A nanobody against UPF0473 protein stu1961

The nanobody covers a surface of UPF0473 protein stu1961 where acidic loops and a helix near the C terminus frame a patch of hydrophobic side chains. All structures here are computed, and every verdict on binding is a prediction drawn from the modelled interface rather than a measurement.

Target sequence: MSHNHDHNHDHEVITLVDEQGNETLFEILLTIDGREEFGKNYVLLVPAGAEEDADGEIEIQAYSFTENEDGTEGDLQPIPEDSDAEWDMIEEVFNSFIDEN

Starting nanobody: EVQLLESGGGEVQPGGSLRLSCAASGFTFSNNLMSWYRQAPGKQREWVSVIYLGGSTNYAESVKGRFTISRDNAKNTLYLQMSSLRAEDTAVYYCAKTDYFDKDTRKIRAQYWGQGTLVTVKP

Folding the sequences together gives this model.
């Protein structure tokens, strides 16, 4: 996953594995450097081949991650649903990125 | 000033083909998911197809195998190639910029729409 970058335009993909061992492929939409404000980075993902709902809405998944001791990127961690500040930031950054670009 | 301008609609016989185009401006086309929707007379607008940033696509079951969405990022243009057209495909077709993330639902949805282009499949 890209580190400290200028909005990933390479359209990278990542595979996530759930607790049952099922693998799902995602496209990376945006990586956010939140180290200064929250001590973490964030990645926004859309499932490759995701089923849209009847209105064509598409679920976006967001995760946080930090750097491991050895300098590699750490595992993706869920963002607590009640972390209003983090979700507010993600919404603002994503919607600003899409509109400005 | 996001602008989306559809073209390519018209009348066609059943089994025929049409190619719709959508010229986009006012935003960075390549950074956005783009979608087609349609609205038949007397019905609610329905989603038809989406193309993702990396070029992956998906389709409503009713059009799968008959319609192909594509994009040309150099021309800021979205396409819908329609084939094996049926009477039930008659609708106004809309290009949409699917770009609004709502943190409460964790979904993105279309926020900007074109004015539409009419496709009529004659009985």
């Amino acid at each position: 996953m890209s580190h400290n970058h200028d909005h990933n335009h390479d359209h990278e993909v990542i595979t996530l594995v759930d607790e049952q061992g099922n693998e799902t492929l995602f496209e990376i939409l945006l990586t956010i450097d939140g180290r200064e404000e929250f001590g973490k980075n964030y990645v926004l993902l859309v499932p490759a081949g995701a089923e849209e709902d009847a209105d064509g809405e598409i679920e976006i998944q967001a995760y946080s991650f930090t750097e491991n001791e050895d300098g590699t990127e750490g595992d993706l961690q869920p963002i607590p649903e009640d972390s209003d500040a983090e979700w507010d930031m993600i919404e603002e950054v994503f919607n600003s990125f899409i509109d400005e670009n | 000033e996001v602008q989306l301008l559809e073209s390519g609609g018209g009348e066609v016989q059943p089994g025929g083909s049409l190619r719709l185009s959508c010229a986009a401006s006012g935003f960075t086309f390549s950074n956005n998911l783009m979608s087609w929707y349609r609205q038949a007379p007397g019905k609610q607008r329905e989603w038809v197809s989406v193309i993702y940033l990396g070029g992956s696509t998906n389709y409503a079951e009713s059009v799968k195998g008959r319609f192909t969405i594509s994009r040309d990022n150099a021309k800021n243009t979205l396409y819908l190639q329609m084939s094996s057209l049926r009477a039930e495909d008659t609708a106004v077709y809309y290009c949409a910029k699917t770009d609004y993330f709502d943190k409460d639902t964790r979904k993105i949805r279309a926020q900007y729409w074109g004015q539409g282009t009419l496709v009529t499949v004659k009985p």

Numbering is sequential along each chain. Each round mutates the current lead, initially the starting nanobody, and is judged against it.

Problem: Is the I108V variant predicted to bind better than the current lead, worse, or the same?

Solution: About the same, so the lead stays. In CDR3, valine keeps the backbone hydrogen bond to target Ile58 and still rests against target Ile60 and Phe94. Losing the packing against Ile58 appears tolerable.

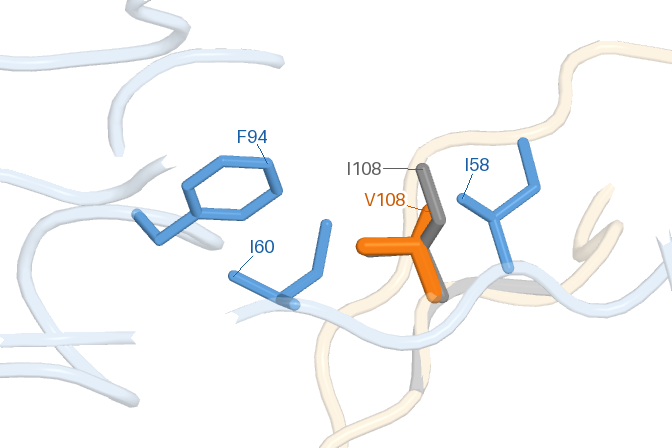
I108V beside target Ile58, Ile60 and Phe94, with the old side chain gray, the new one orange and target residues blue. In every panel, a dashed line is a polar contact in that particular model; the description keeps to bonds found in a majority of the models.

Problem: Does K103N+I108F strengthen predicted binding?

Solution: No, it gets far weaker. In the lead's CDR3, Lys103 forms a salt bridge with target Asp88 and lies against target Trp87 and Glu91. The variant cannot be placed reliably, so the lost charge, the added bulk or both could be responsible.

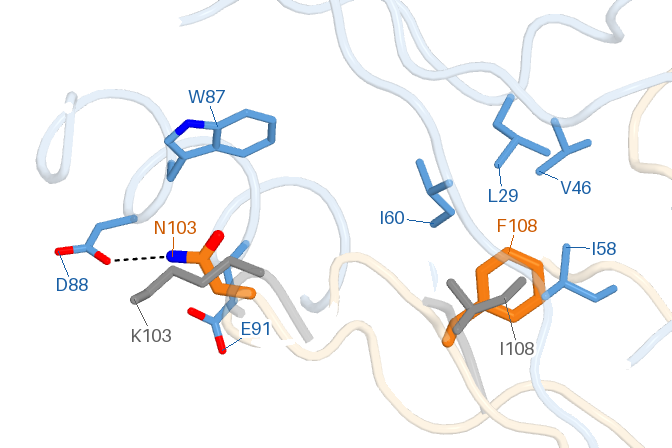
K103N+I108F with target Ile58, Ile60, Trp87, Asp88 and Glu91.

Problem: Is T28I likely to strengthen binding?

Solution: No, it is predicted to be neutral. Thr28 in CDR1 hydrogen-bonds to the backbone of target Asn101, while isoleucine only touches that residue. Bonds to a potentially mobile chain end may be worth little.

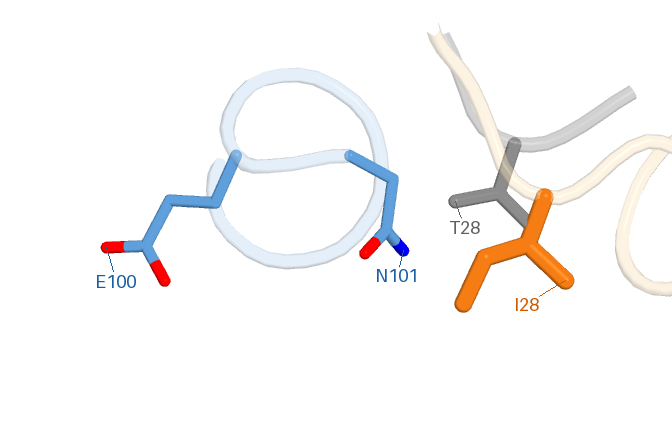
T28I with target Glu100 and Asn101.

Problem: Is modelled binding better after R106W, or not?

Solution: It is far worse. Arg106 in CDR3 pairs its backbone with target Ile60 and leans on target Trp87. A rigid, neutral ring may suit this acidic neighborhood poorly, though the variant has no dependable pose to confirm it.

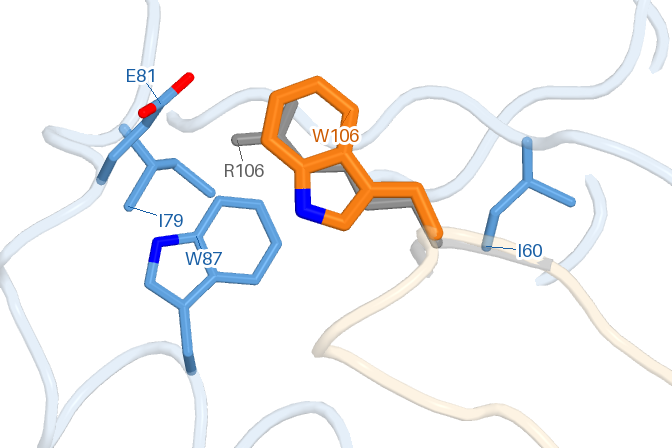
R106W with target Ile60, Ile79, Glu81 and Trp87.

Problem: Is N31S+D99I better, worse or the same for predicted binding?

Solution: Far worse. The lead's Asn31 in CDR1 only grazes the target, while its Asp99 in CDR3 contacts target Ile98 close to the target's own Asp99. Removing that like-charge pairing looks attractive, but the variant's placement is uncertain and neither mutation can be blamed alone.

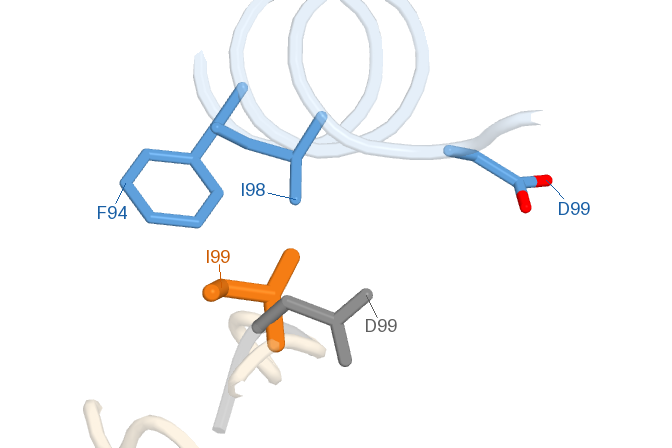
D99I with target Phe94, Ile98 and Asp99.

Problem: Does Y52D+K107R strengthen binding in the model?

Solution: No, it weakens it. Tyr52 in CDR2 contacts target Val46 and Ile58 and hydrogen-bonds to target Glu52, while Lys107 in CDR3 pairs with target Asp53. Arginine keeps the positive charge, whereas aspartate could be repelled by the acidic loop. Without a reliable pose or separate variants, the cause stays open.

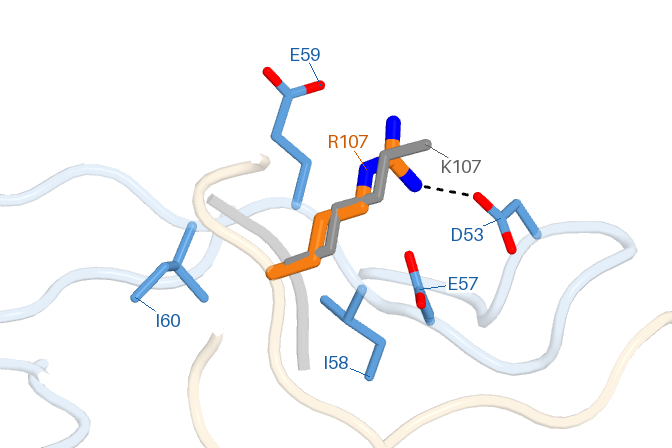
K107R with target Asp53, Glu57, Ile58 and Glu59.

Problem: Is S56N+Y100N likely to strengthen binding?

Solution: Yes, a gain is predicted, and this becomes the current lead. In CDR2, Asn56 keeps serine's hydrogen bond to target Glu27 and adds packing there. In CDR3, Asn100 largely gives up tyrosine's contact with target Asn95. The nanobody shifts, losing some bonds to the acidic loop while its Asn31 and Asn32 bond to the backbone of target Phe97 and Ile98. Either mutation could drive the gain.

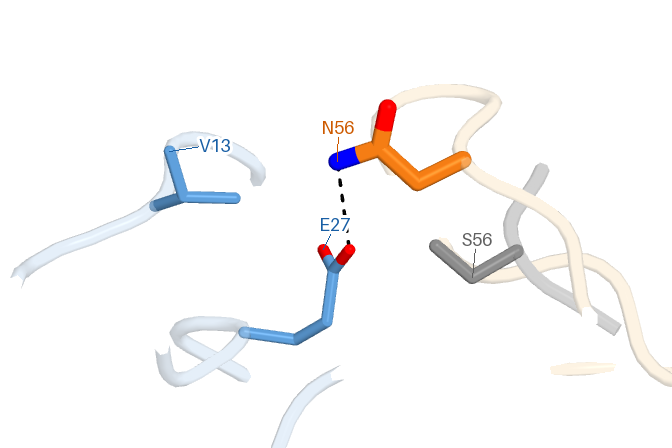
S56N with target Val13 and Glu27.

Problem: Is predicted binding better after D102S, or not?

Solution: It is worse. Asp102 in CDR3 sits near the like-charged target Glu91, which serine scarcely reaches. Relieving repulsion should help, so these local contacts do not explain the loss.

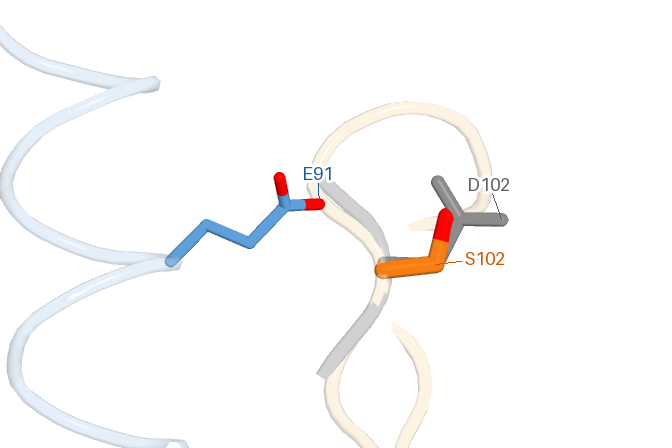
D102S with target Glu91.

Problem: Is I108F alone predicted to be better than the current lead, worse, or the same?

Solution: Far worse. Phenylalanine retains the backbone bond to target Ile58 and the packing against target Ile58 and Ile60, but the nanobody's Leu33 loses contact with Ile58. The ring may be too bulky to fit without disturbing its neighbors.

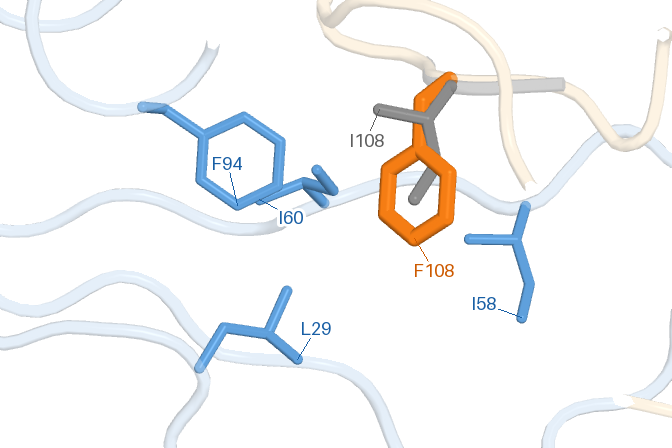
I108F with target Leu29, Ile58, Ile60 and Phe94.

Problem: Does I108W strengthen computed binding?

Solution: No, it becomes far weaker. Tryptophan reaches target Leu29, Phe94 and Ile98 but stops packing against target Ile58, and CDR2 contacts rearrange. With valine tolerated and both rings penalized, this site seems to have a size limit.

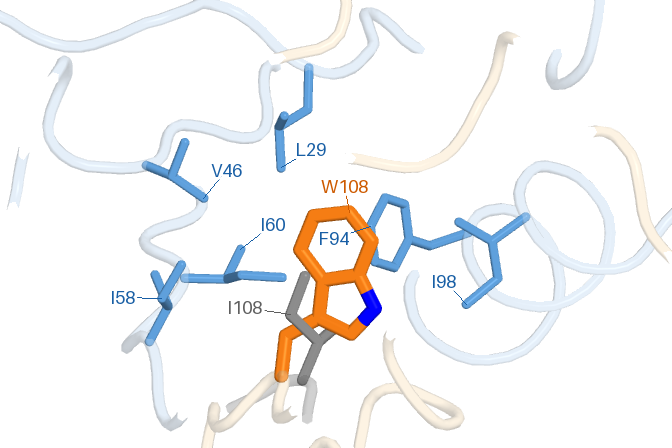
I108W with target Leu29, Ile58, Ile60, Phe94 and Ile98.

Problem: Is F101N+Y112N likely to strengthen binding?

Solution: No, a large loss is predicted. In CDR3, Phe101 nestles against target Ile60, Glu91 and Phe94, while Tyr112 makes no lasting target contact. Losing the Phe101 ring is a plausible cause, but the variant has no trustworthy pose, and Tyr112 could matter by supporting the loop.

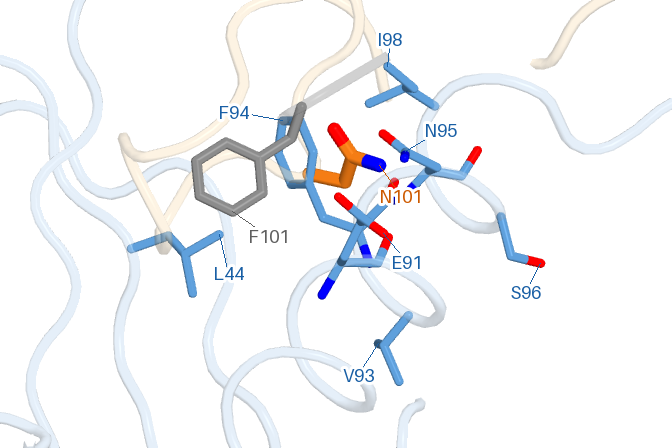
F101N laid onto the earlier design's pose, with target Glu91, Phe94 and Asn95.

Problem: Is modelled binding better after L33I+G54L, or not?

Solution: It is essentially unchanged, so neither mutation is kept. In CDR1, Ile33 retains leucine's contact with target Ile58 and adds target Leu29. In CDR2, Leu54 only brushes the region around target His11, where glycine had no steady contact. The two could be neutral or could offset each other.

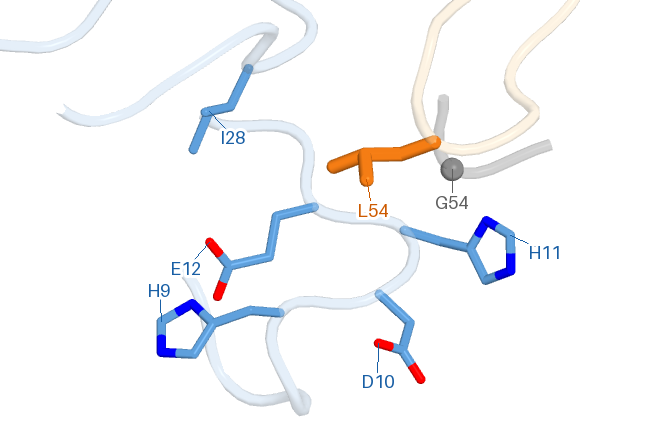
G54L with target Asp10, His11, Glu12 and Ile28.

Problem: Is T98Y better, worse or the same for predicted binding?

Solution: Better, and it joins the current lead. Thr98 in CDR3 hardly reaches target Ile98, whereas tyrosine settles against target Ile58. The nanobody's Lys107 also regains its salt bridge with target Asp53, although some hydrogen bonds elsewhere disappear. The ring probably fills space that threonine leaves empty.

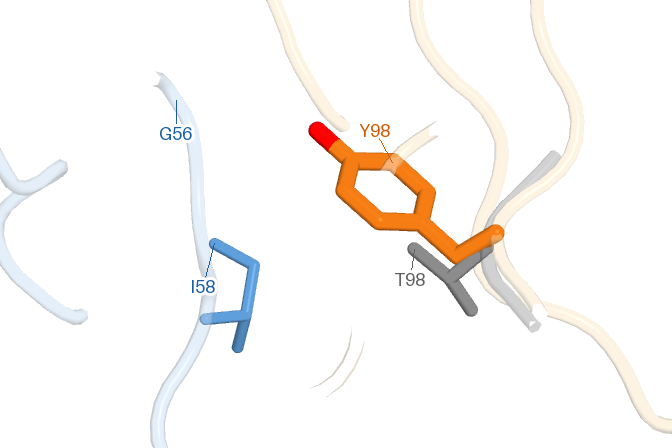
T98Y with target Gly56 and Ile58.

Problem: Does N32K strengthen predicted binding?

Solution: No, it gets much weaker. Lysine in CDR1 gains a salt bridge with target Glu100, but its hydrogen bond goes to the backbone of target Phe97 instead of Ile98. The nanobody's Asn31 loses its own hold on Phe97. The new charge pair apparently cannot replace the fit of the short amides at this helix end.

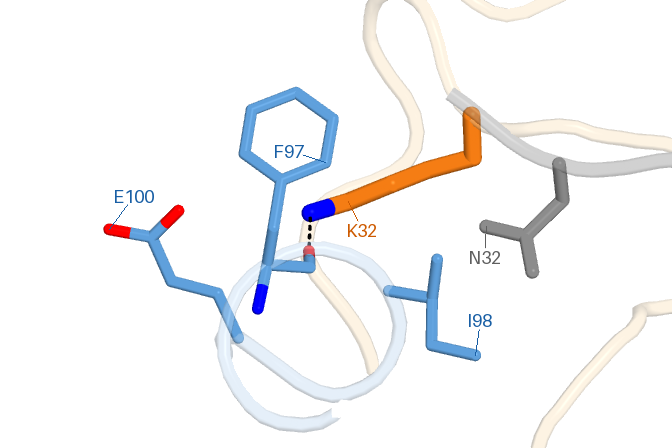
N32K with target Phe97, Ile98 and Glu100.

Problem: Is K97L likely to strengthen binding?

Solution: No, it is expected to weaken it greatly. Leucine at the base of CDR3 presses against target Ile98, which lysine only skims, but the nanobody's Asn31 and Asn32 lose their bonds to the target backbone. That disruption, and the removal of a positive charge near an acidic surface, may outweigh the packing.

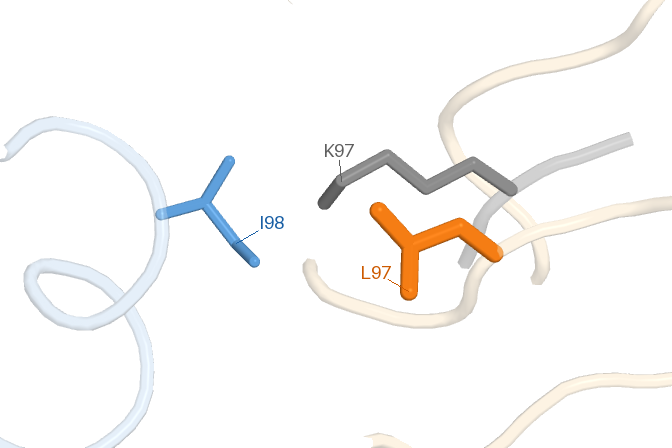
K97L with target Ile98.

Problem: Is computed binding better after L33I alone, or not?

Solution: Better, yes, and it is carried forward. Leu33 in CDR1 rests on target Ile58 and isoleucine makes only slight contact, so the contacts do not explain the gain. The earlier neutral round included G54L and lacked T98Y, and either difference could matter.

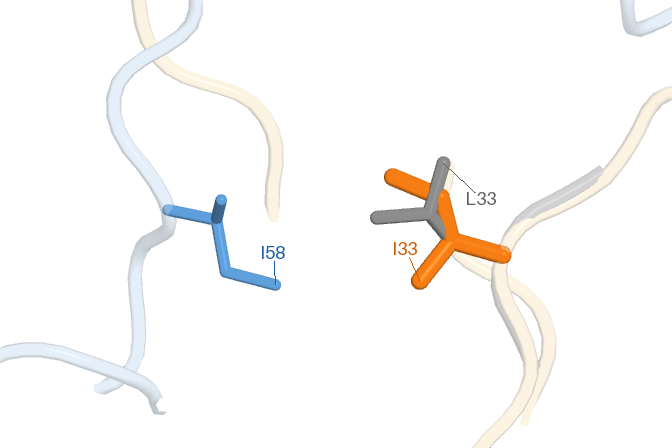
L33I with target Ile58.

Problem: Is Y52L predicted to bind better than the current lead, worse, or the same?

Solution: About the same, so tyrosine stays. Leucine keeps this CDR2 position against target Val46, trading contacts with target Gly49 and Ala50, including a hydrogen bond, for target Glu27 and Ala48. New hydrogen bonds elsewhere may help balance the exchange.

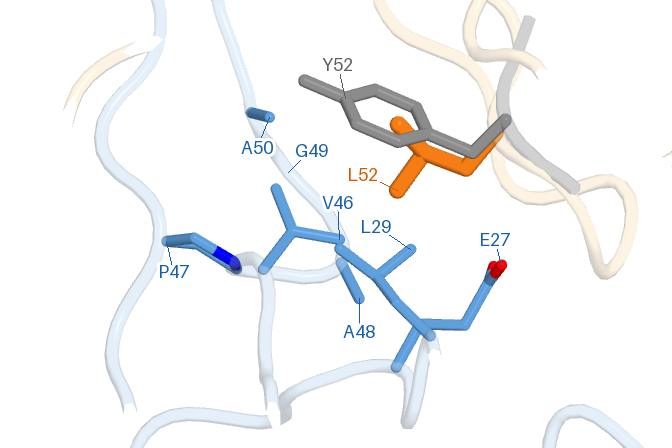
Y52L with target Glu27, Val46, Ala48, Gly49 and Ala50.

Problem: Does N31R+L53F strengthen modelled binding?

Solution: No, it weakens it. Arg31 in CDR1 keeps asparagine's contacts with target Phe97 and adds a salt bridge to target Glu100. Phe53 in CDR2 gains target Leu29 and Phe94 but loses target His11 and a backbone bond to target Glu27. CDR2 also loses packing along target Ala48 to Ala50, which may contribute, though the mutations' effects cannot be separated.

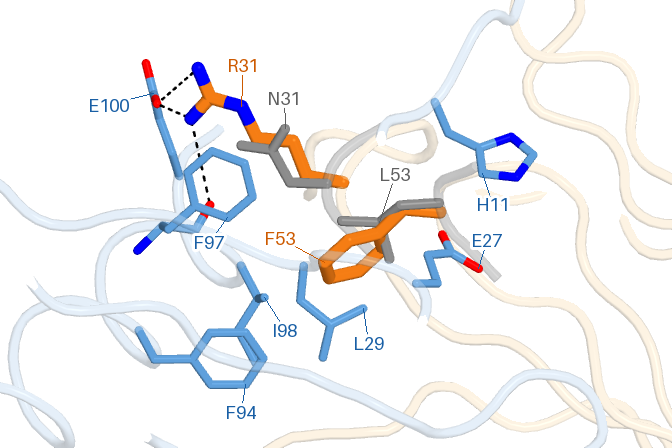
N31R+L53F with target His11, Glu27, Leu29, Phe94, Phe97 and Glu100.

Problem: Is Y98I likely to strengthen binding?

Solution: No, a large loss is predicted. In the current lead's CDR3, Tyr98 hydrogen-bonds to target Glu52 and lies against both it and target Ile58. Isoleucine, like the original threonine, merely grazes target Ile98. The position seems to reward tyrosine's reach and perhaps its hydroxyl.

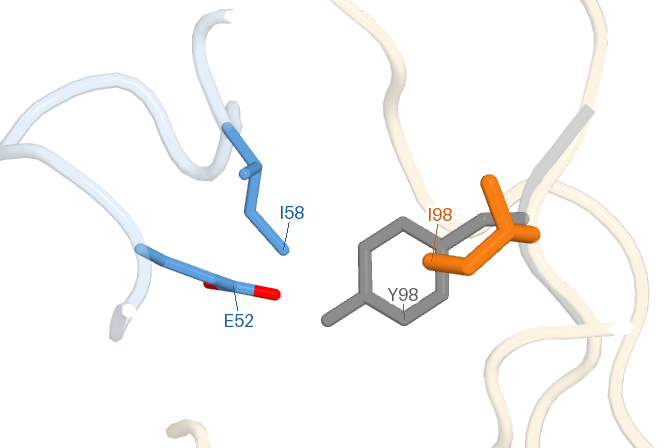
Y98I with target Glu52 and Ile58.

The best design overall carries L33I+S56N+T98Y+Y100N. It is predicted to bind far better than the starting nanobody, and its interface is modelled with confidence.

Final nanobody: EVQLLESGGGEVQPGGSLRLSCAASGFTFSNNIMSWYRQAPGKQREWVSVIYLGGNTNYAESVKGRFTISRDNAKNTLYLQMSSLRAEDTAVYYCAKYDNFDKDTRKIRAQYWGQGTLVTVKP

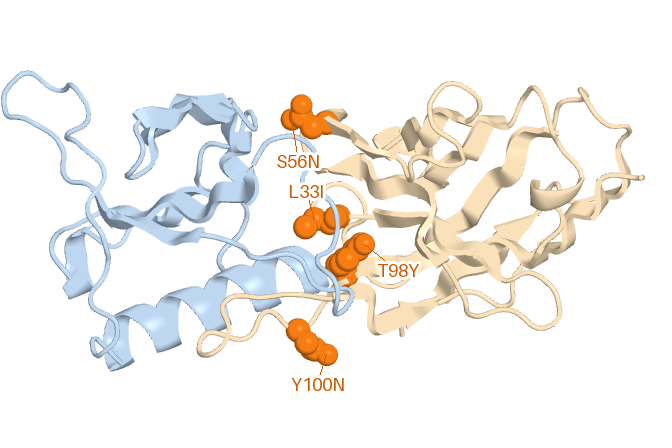
The final complex, with the target pale blue, the nanobody pale orange and the side chains that differ from the start as orange spheres.

The predictions favor a CDR3 that pairs its backbone with target Ile58 and Ile60 and covers the hydrophobic patch with well-sized side chains. On the nanobody, that means isoleucine or valine at 108, tyrosine at 98 and probably phenylalanine at 101. They also favor keeping its Lys97 and Arg106, which in the final model pair with target Asp99 and Glu81. Its Lys103 and Lys107 form salt bridges too, although neither is tested alone.

In the nanobody's other loops, the predictions favor Asn32 against the end of the target helix, isoleucine at 33, and tyrosine or leucine at 52. Asparagines at 56 and in CDR3 at 100 are supported only as a pair. The changes to avoid are aromatic rings at 108, tryptophan at 106, a short side chain at 98, serine in place of Asp102, and new salt bridges or packing gained at the expense of CDR1's hydrogen bonds to the target backbone.